User: The target is hemerythrin, and the binder is a nanobody, numbered sequentially along its chain.

Target sequence: MPFDFKWKEEYSMHVQEIDQQHKKMIGMISDLFDSINKKDTKEKLGGILDELIKYAGYHFATEEKYFVLFNYENTEEHINEHHKFTAKVLDLQKKYLNHEIEISFELIDFLEDWLLYHLLESDKKYIKCFTEHGLK

Starting nanobody: QVQLQESGGGLVQPGGSLRLSCAASGSISSIDPVGWYRQAPGKQREPVAISFPGGDIYYAEPVKGRFTISRDNAQNKVYLQMNSLKPEDTAVYYCWLLDRATSKSSWGQGTQVTVSS

Predicted starting complex, target first:
């Protein structure tokens, strides 16, 4: 099956810093898909996953900083979503390193589904707050 | 359920210094934002200095260059060094922590800082 998760303008939060981070995450998921399709080594697959997890944490820290500074009304709910994702991917990474699972297209489906929800459902809610506080 | 207790407030002359300390009853994780807010008479509580994960630090414009936040996660403490104090810095200062594991904020009871000649 071809992988076609690419940036679309409907994913924009109208905040350049955030959009750049979302584009980077989409690219990392694409890189992981390509690596699985090429049957790259366990070491390379694990490295891409590790970098994606680290970057997701960096991205969440960026959003959460603005939630705090702008007193965003849905801060608690949104941070909980970030925590659930982080806990899930760290659990999968641990199982992968312990040889309990393999990195597969099912992981790609999870990552894509979560990121689309994050972009289209969760993050859209903070656009007004962020832009009213001057983020561009 | 982390409890926060501030200390180090008091009366000081303009140009003076104070160091606020905040002791936490539980662990302060490196992923938890921690910091200081203040509330002046007749005003809303506002952030003063916040230490974010990854080393990013916010300072409110009126305090930049004069205040320094630091954290000691091993001792579960947060500090605010306040130099070159001005009458405008008079407020109740609150220690604050966002516990990312529970998604809940904790607040101290506050410590009064009064800058007056």
């Amino acid at each position: 099956m071809p992988f076609d998760f690419k940036w679309k303008e409907e994913y924009s939060m109208h905040v350049q810093e955030i959009d750049q981070q979302h584009k980077k995450m989409i690219g990392m998921i694409s890189d992981l898909f390509d690596s699985i399709n090429k049957k790259d080594t366990k070491e390379k697959l694990g490295g891409i996953l590790d970098e994606l997890i680290k970057y997701a944490g960096y991205h969440f820290a960026t959003e959460e900083k603005y939630f705090v500074l702008f007193n965003y009304e849905n801060t608690e709910e949104h941070i909980n979503e970030h925590h659930k994702f982080t806990a899930k991917v760290l659990d999968l990474q641990k199982k992968y390193l312990n040889h309990e699972i393999e990195i597969s297209f099912e992981l790609i489906d999870f990552l894509e589904d979560w990121l689309l929800y994050h972009l289209l459902e969760s993050d859209k809610k903070y656009i007004k707050c962020f832009t009213e506080h001057g983020l561009k | 359920q982390v409890q926060l207790q501030e200390s180090g407030g008091g009366l000081v002359q303009p140009g003076g210094s104070l160091r606020l300390s905040c002791a936490a009853s539980g662990s302060i994780s490196s992923i938890d934002p921690v910091g200081w807010y203040r509330q002046a008479p007749g005003k809303q509580r506002e952030p003063v200095a916040i230490s974010f994960p990854g080393g990013d630090i916010y300072y409110a414009e009126p305090v930049k260059g004069r205040f320094t936040i630091s954290r000691d996660n091993a001792q579960n403490k947060v500090y605010l060094q306040m130099n070159s104090l001005k009458p405008e810095d008079t407020a109740v200062y609150y220690c604050w922590l966002l516990d990312r594991a529970t998604s809940k904020s904790s607040w101290g009871q506050g410590t009064q800082v009064t800058v007056s000649s």

Advisor: All structures here are computed rather than measured, as is every verdict on whether a change strengthens, weakens or maintains binding.

User: What happens if the binder takes phenylalanine 52 to leucine, leucine 98 to asparagine and serine 103 to glycine together?

Advisor: The result is a far poorer predicted binder, so the starting design remains the parent, the best design so far. In the parent, Phe52 in CDR2 rests against target Lys65, Val68 and Leu69. In CDR3, Leu98 grazes target Val68 and Ile79, while Ser103 lies against target Glu76 and Ile79. The variant cannot be placed reliably, and this step alone cannot apportion the blame.

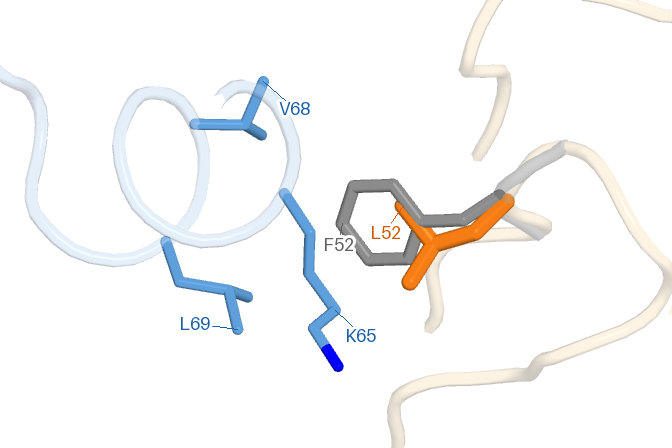
Phenylalanine 52 to leucine is overlaid on the parent's pose, with the old side chain gray, the new one orange, and target Lys65, Val68 and Leu69 blue. Dashes in these pictures mark polar contacts in a single prediction; the discussion ignores those that don't recur across predictions.

User: What about isoleucine 50 to valine?

Advisor: The predicted effect is negative, and the parent stays. Ile50 in CDR2 lightly brushes target Val68 and Leu69, whereas valine reaches only Val68. Losing one carbon probably leaves this hydrophobic patch less well covered.

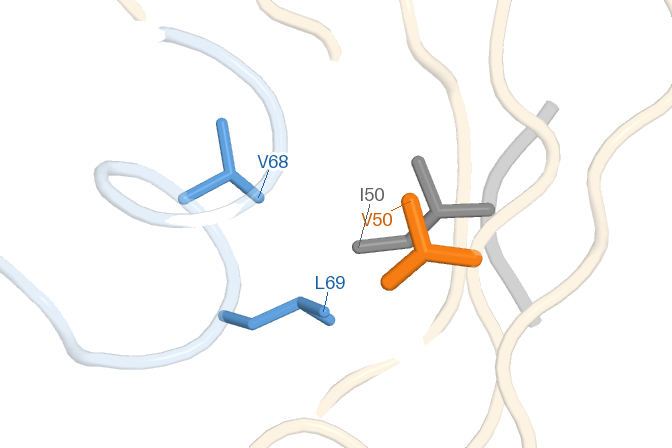
Isoleucine 50 to valine is shown beside target Val68 and Leu69.

User: And isoleucine 31 to lysine?

Advisor: This is a better predicted binder and becomes the parent. Neither residue at this CDR1 position keeps a steady contact with the target. Binder Arg100 gains a hydrogen bond to target His83, so the benefit may be indirect, though the contacts do not show how it arises.

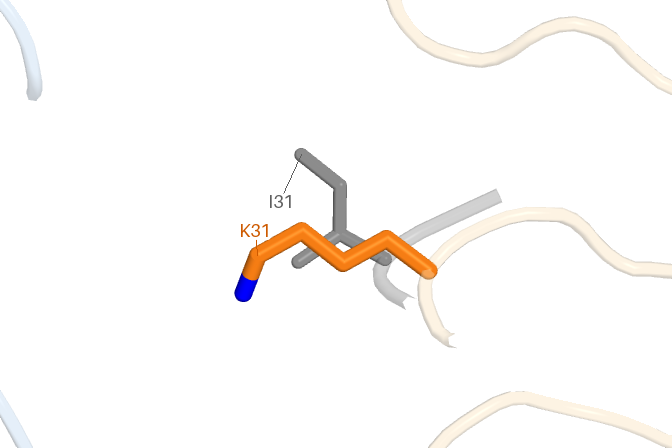
Isoleucine 31 to lysine is shown with no target residue near enough to draw.

User: How does arginine 100 to tyrosine fare?

Advisor: It is computed to be strongly unfavorable and is dropped. Arg100 in CDR3 forms a salt bridge with target Glu64 and lies against target His83, with hydrogen bonds to it that include one through the backbone. Tyrosine touches both residues, hydrogen-bonds to Glu64 and keeps the backbone bond. It loses the salt bridge and the other bond to His83, which plausibly accounts for the cost in this parent.

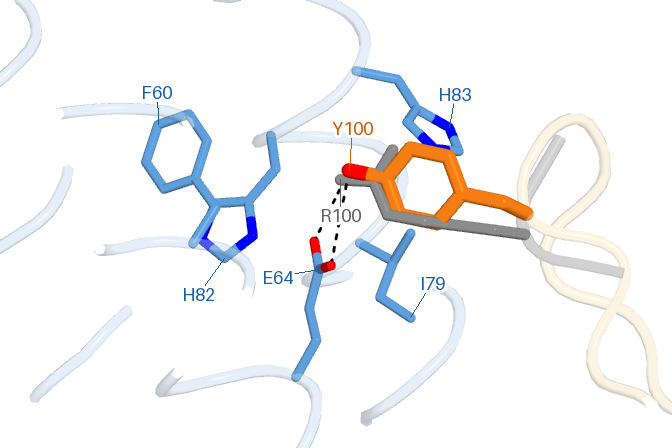
Arginine 100 to tyrosine appears among target Phe60, Glu64, Ile79, His82 and His83.

User: And arginine 100 to leucine?

Advisor: The predicted effect is strongly negative, so arginine stays. No dependable bound arrangement emerges. A leucine side chain has neither charge nor hydrogen-bonding groups, so it presumably cannot replace the polar links to target Glu64 and His83.

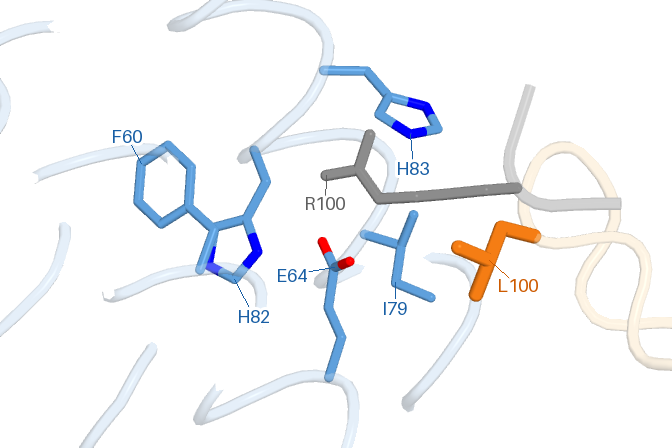
Arginine 100 to leucine is drawn with target Phe60, Glu64, Ile79, His82 and His83.

User: What does serine 103 to alanine do?

Advisor: It is computed to be favorable and joins Lys31 in the parent. Alanine sits against target Glu76 and Ile79 just as serine does, so the contacts alone do not explain the gain. Shedding the hydroxyl may suit the nonpolar surface of Ile79.

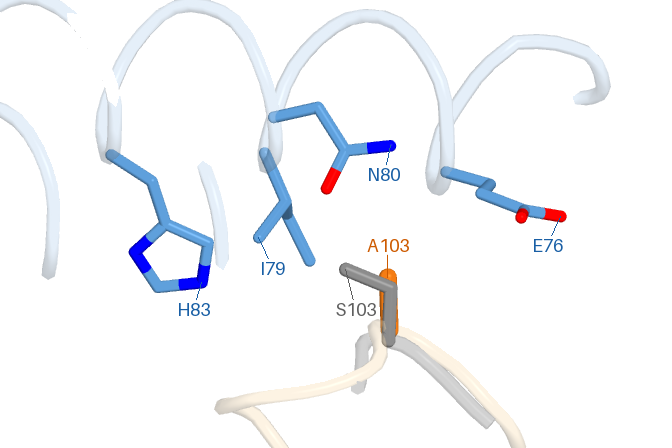
Serine 103 to alanine is shown near target Glu76, Ile79, Asn80 and His83.

User: What about alanine 103 to glycine?

Advisor: The predicted effect is about neutral, and the parent keeps alanine. Glycine only skims target Glu76 and Ile79, and binder Arg100 loses its hold on target His83. Meanwhile, binder Leu98, Ala101 and Lys104 settle against target Ile79, His83 and Glu76, respectively. The loop seems to trade one set of contacts for a comparable one.

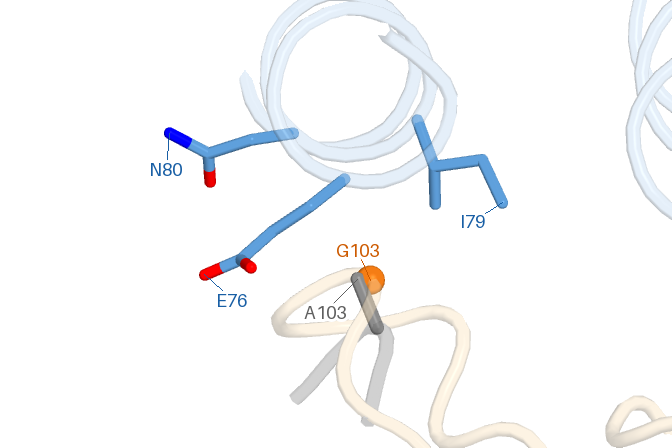
Alanine 103 to glycine appears beside target Glu76, Ile79 and Asn80.

User: Suppose a step combines phenylalanine 52 to tyrosine, aspartate 56 to tryptophan and arginine 100 to tyrosine?

Advisor: That gives a much poorer predicted binder, which is set aside. Its position on the target is uncertain. The changes remove the charges behind two salt bridges, binder Asp56 to target Lys65 and binder Arg100 to target Glu64, and add a hydroxyl to the ring covering target Val68 and Leu69. Any of these could contribute.

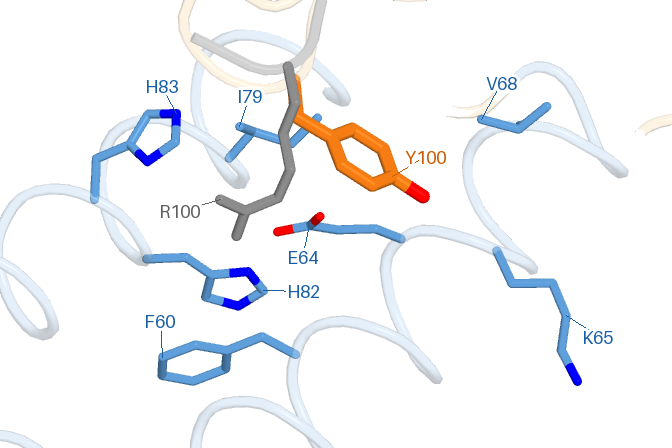
Arginine 100 to tyrosine is overlaid on the parent's pose with target Phe60, Glu64, Lys65, Val68, Ile79, His82 and His83.

User: What about phenylalanine 52 to alanine?

Advisor: The change is computed to be highly unfavorable and is not kept. The variant has no reliable placement. A methyl group probably cannot fill the space the ring occupies against target Lys65, Val68 and Leu69.

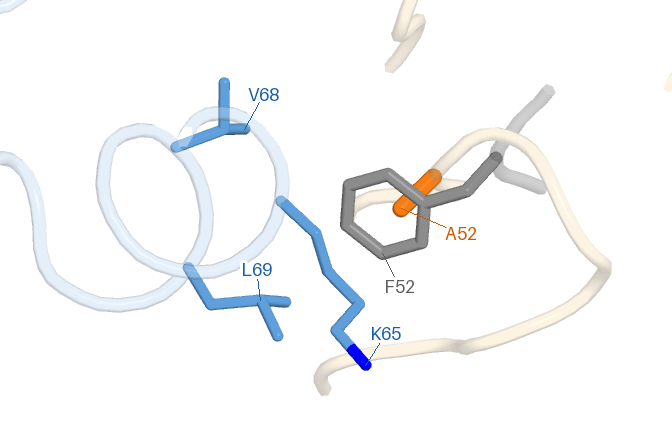
Phenylalanine 52 to alanine is shown against target Lys65, Val68 and Leu69.

User: And phenylalanine 52 to lysine?

Advisor: This is a far poorer predicted binder, leaving the parent unchanged. With no trustworthy complex to inspect, a likely reason is that lysine puts a positive charge near target Lys65 and offers no flat hydrophobic face to Val68 and Leu69.

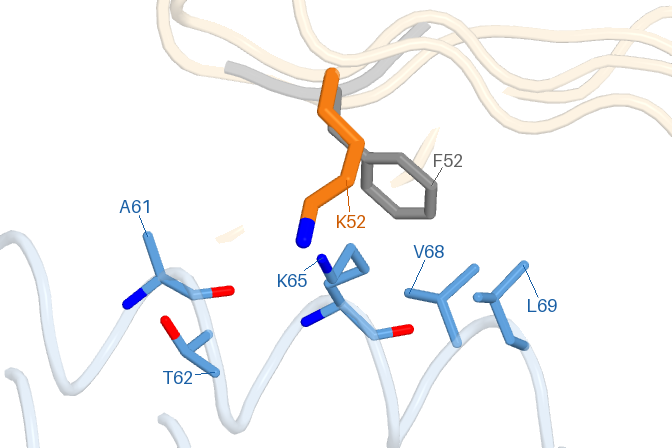
Phenylalanine 52 to lysine is overlaid on the parent's pose near target Ala61, Thr62, Lys65, Val68 and Leu69.

User: How does arginine 100 to asparagine turn out?

Advisor: Its predicted effect is large and negative, so it is discarded. Asparagine hydrogen-bonds to target Glu64 and keeps the backbone bond to target His83, but loses the salt bridge and the remaining His83 contacts. Hydrogen bonding from a short, neutral side chain appears insufficient here.

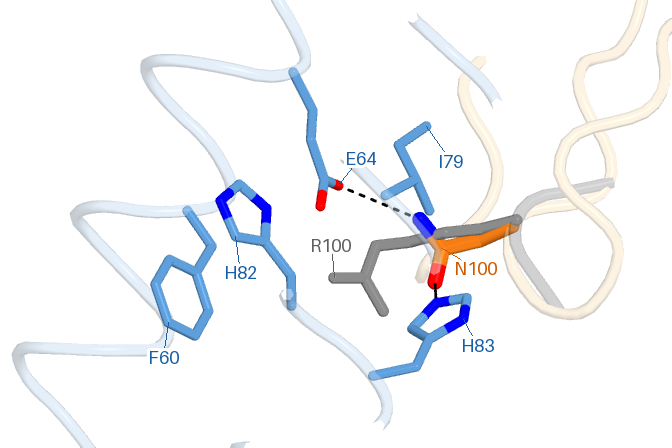
Arginine 100 to asparagine appears with target Phe60, Glu64, Ile79, His82 and His83.

User: What about leucine 98 to asparagine by itself?

Advisor: It is computed to be very unfavorable, and leucine stays. Although Leu98 only grazes target Val68 and Ile79, the variant finds no convincing fit. Leucine may support the CDR3 loop or keep this area nonpolar, but its light contacts do not explain so large a loss.

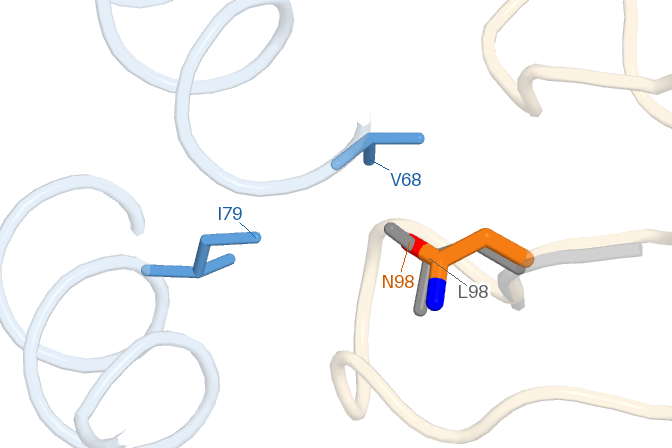
Leucine 98 to asparagine is shown near target Val68 and Ile79.

User: And phenylalanine 52 to aspartate?

Advisor: The variant is a much poorer predicted binder and is not carried forward. Its binding mode is unresolved. Aspartate could in principle pair with target Lys65, but a small charged group is probably a bad substitute for a ring over target Val68 and Leu69.

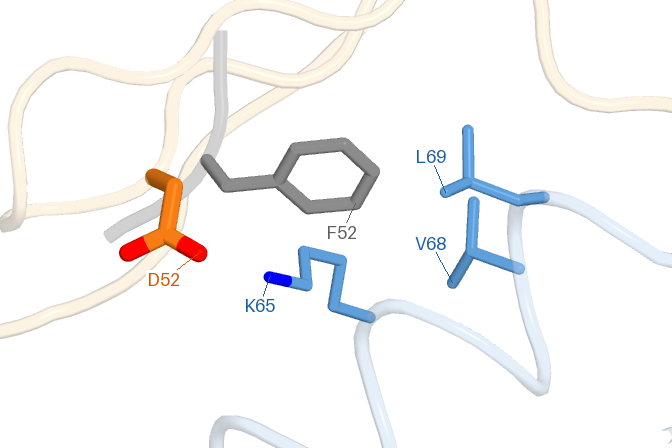
Phenylalanine 52 to aspartate is drawn beside target Lys65, Val68 and Leu69.

User: What comes of arginine 100 to tyrosine, alanine 103 to leucine and lysine 104 to arginine together?

Advisor: The predicted effect is strongly negative, and the parent stands. No reliable complex is obtained. Tyrosine gives up the salt bridge to target Glu64, leucine may crowd target Glu76 and Ile79, and arginine may disturb the salt bridge that binder Lys104 makes with Glu76. Their effects cannot be separated here.

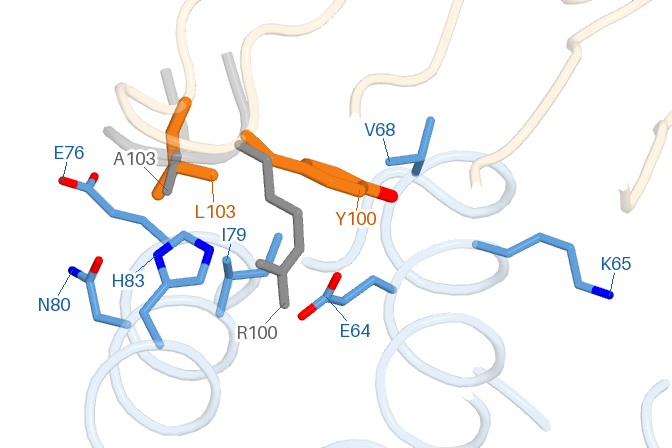
Arginine 100 to tyrosine and alanine 103 to leucine appear with target Glu64, Lys65, Val68, Glu76, Ile79, Asn80 and His83.

User: How about phenylalanine 52 to serine, aspartate 56 to glycine and alanine 101 to valine?

Advisor: This set is computed to be highly unfavorable and is dropped. The variant cannot be positioned with confidence. It lacks both the ring over target Val68 and Leu69 and the charge that pairs with target Lys65. Binder Ala101 only brushes target His83 in the parent, and the role of valine is unclear.

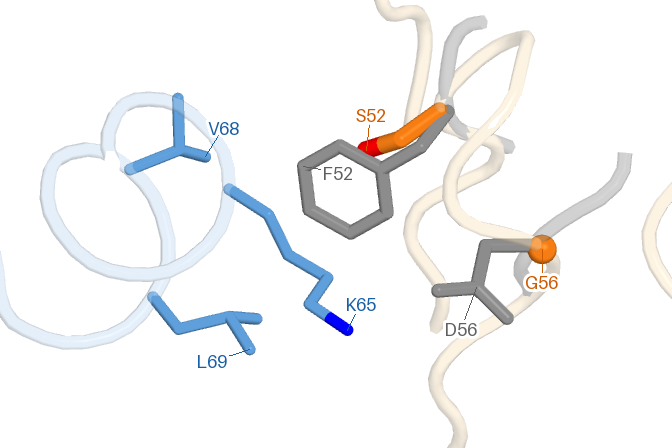
Phenylalanine 52 to serine and aspartate 56 to glycine are overlaid on the parent's pose beside target Lys65, Val68 and Leu69.

User: And glycine 55 to aspartate, aspartate 99 to lysine and arginine 100 to tyrosine?

Advisor: The combination is a better predicted binder and becomes the parent. Tyr100 replaces the salt bridge to target Glu64 with a hydrogen bond, keeps the backbone bond to target His83, and rests against Glu64, His83 and now target Ile79. Binder Asp56 and Lys104 also gain close contact with target Lys65 and Glu76, respectively.

Binder positions 55 and 99 make no steady target contact before or after. Tyrosine alone, in the earlier parent with Ser103, lacks the Ile79 contact and is computed to be strongly unfavorable, so its surroundings seem to matter. Lys99 might restore the loop's positive charge or adjust its shape, but no single change can be credited.

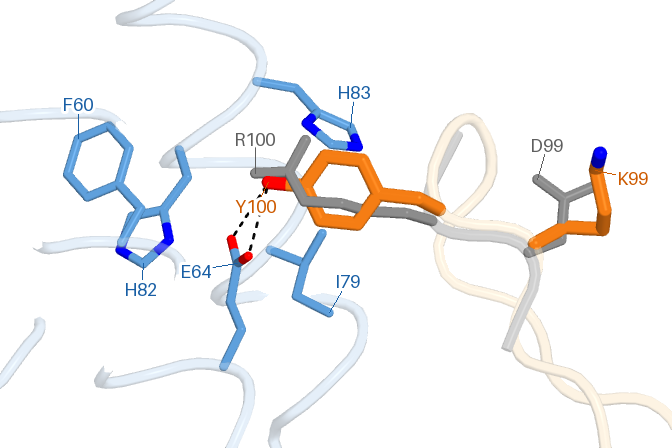
Arginine 100 to tyrosine and aspartate 99 to lysine are shown with target Phe60, Glu64, Ile79, His82 and His83.

User: What does phenylalanine 52 to leucine do in this parent?

Advisor: The predicted effect is negative, so phenylalanine stays. Leucine still meets target Lys65 but no longer reaches Val68 or Leu69, and binder Asp56 loses both its salt bridge and its packing with Lys65. Binder Pro33 now touches target Val68, and binder Tyr37 hydrogen-bonds to that residue's backbone, apparently without making up the loss.

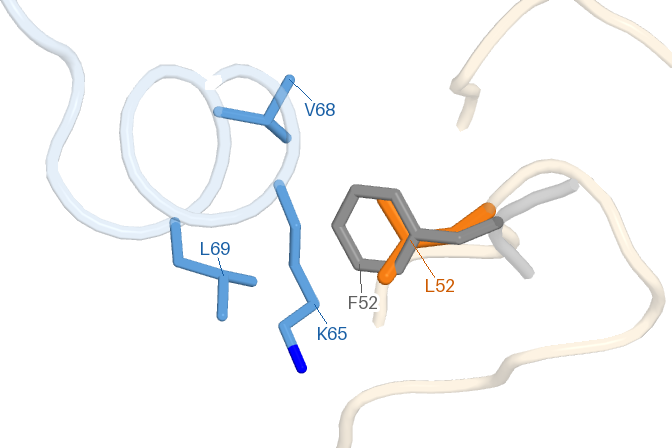
Phenylalanine 52 to leucine appears against target Lys65, Val68 and Leu69.

User: Which design is best overall?

Advisor: It is the current parent, a far better predicted binder than the start, with a confidently modelled interface. It carries isoleucine 31 to lysine, glycine 55 to aspartate, aspartate 99 to lysine, arginine 100 to tyrosine and serine 103 to alanine.

Final nanobody: QVQLQESGGGLVQPGGSLRLSCAASGSISSKDPVGWYRQAPGKQREPVAISFPGDDIYYAEPVKGRFTISRDNAQNKVYLQMNSLKPEDTAVYYCWLLKYATAKSSWGQGTQVTVSS

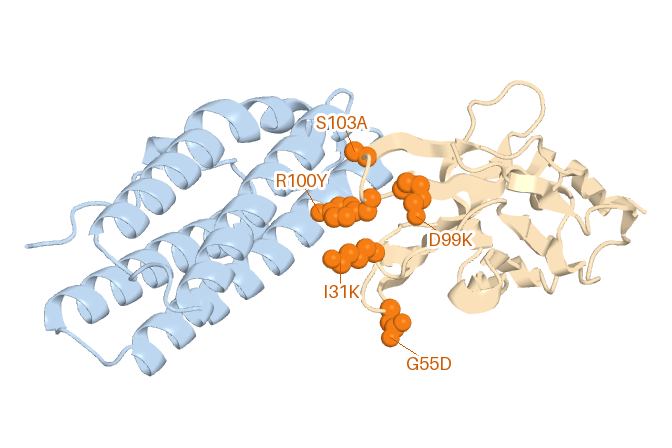
The whole complex shows the target in pale blue and the binder in pale orange, with side chains that differ from the start as orange spheres.

User: What does this target want from a binder?

Advisor: The predictions favor covering the hydrophobic Val68, Leu69 and Ile79 on the target's helices while pairing with the charges around them. Binder position 52 prefers phenylalanine to every replacement tested alone, and Ile50 and Leu98 are worth keeping despite their light contacts. Binder Tyr58 and Trp96 cover target Leu69 and Val68, while binder Asp56 and Lys104 form salt bridges with target Lys65 and Glu76, though none of those four binder positions is varied alone.

Binder position 100 favors a large side chain that spans target Glu64 and His83 and can hydrogen-bond: arginine, or tyrosine in the design carrying Asp55 and Lys99. Position 103 suits a small residue, alanine or glycine, and lysine is favored at 31, outside the contact surface. The predictions argue against small or charged residues at 52, valine at 50, asparagine at 98, and swapping Arg100 for leucine, asparagine or tyrosine on its own.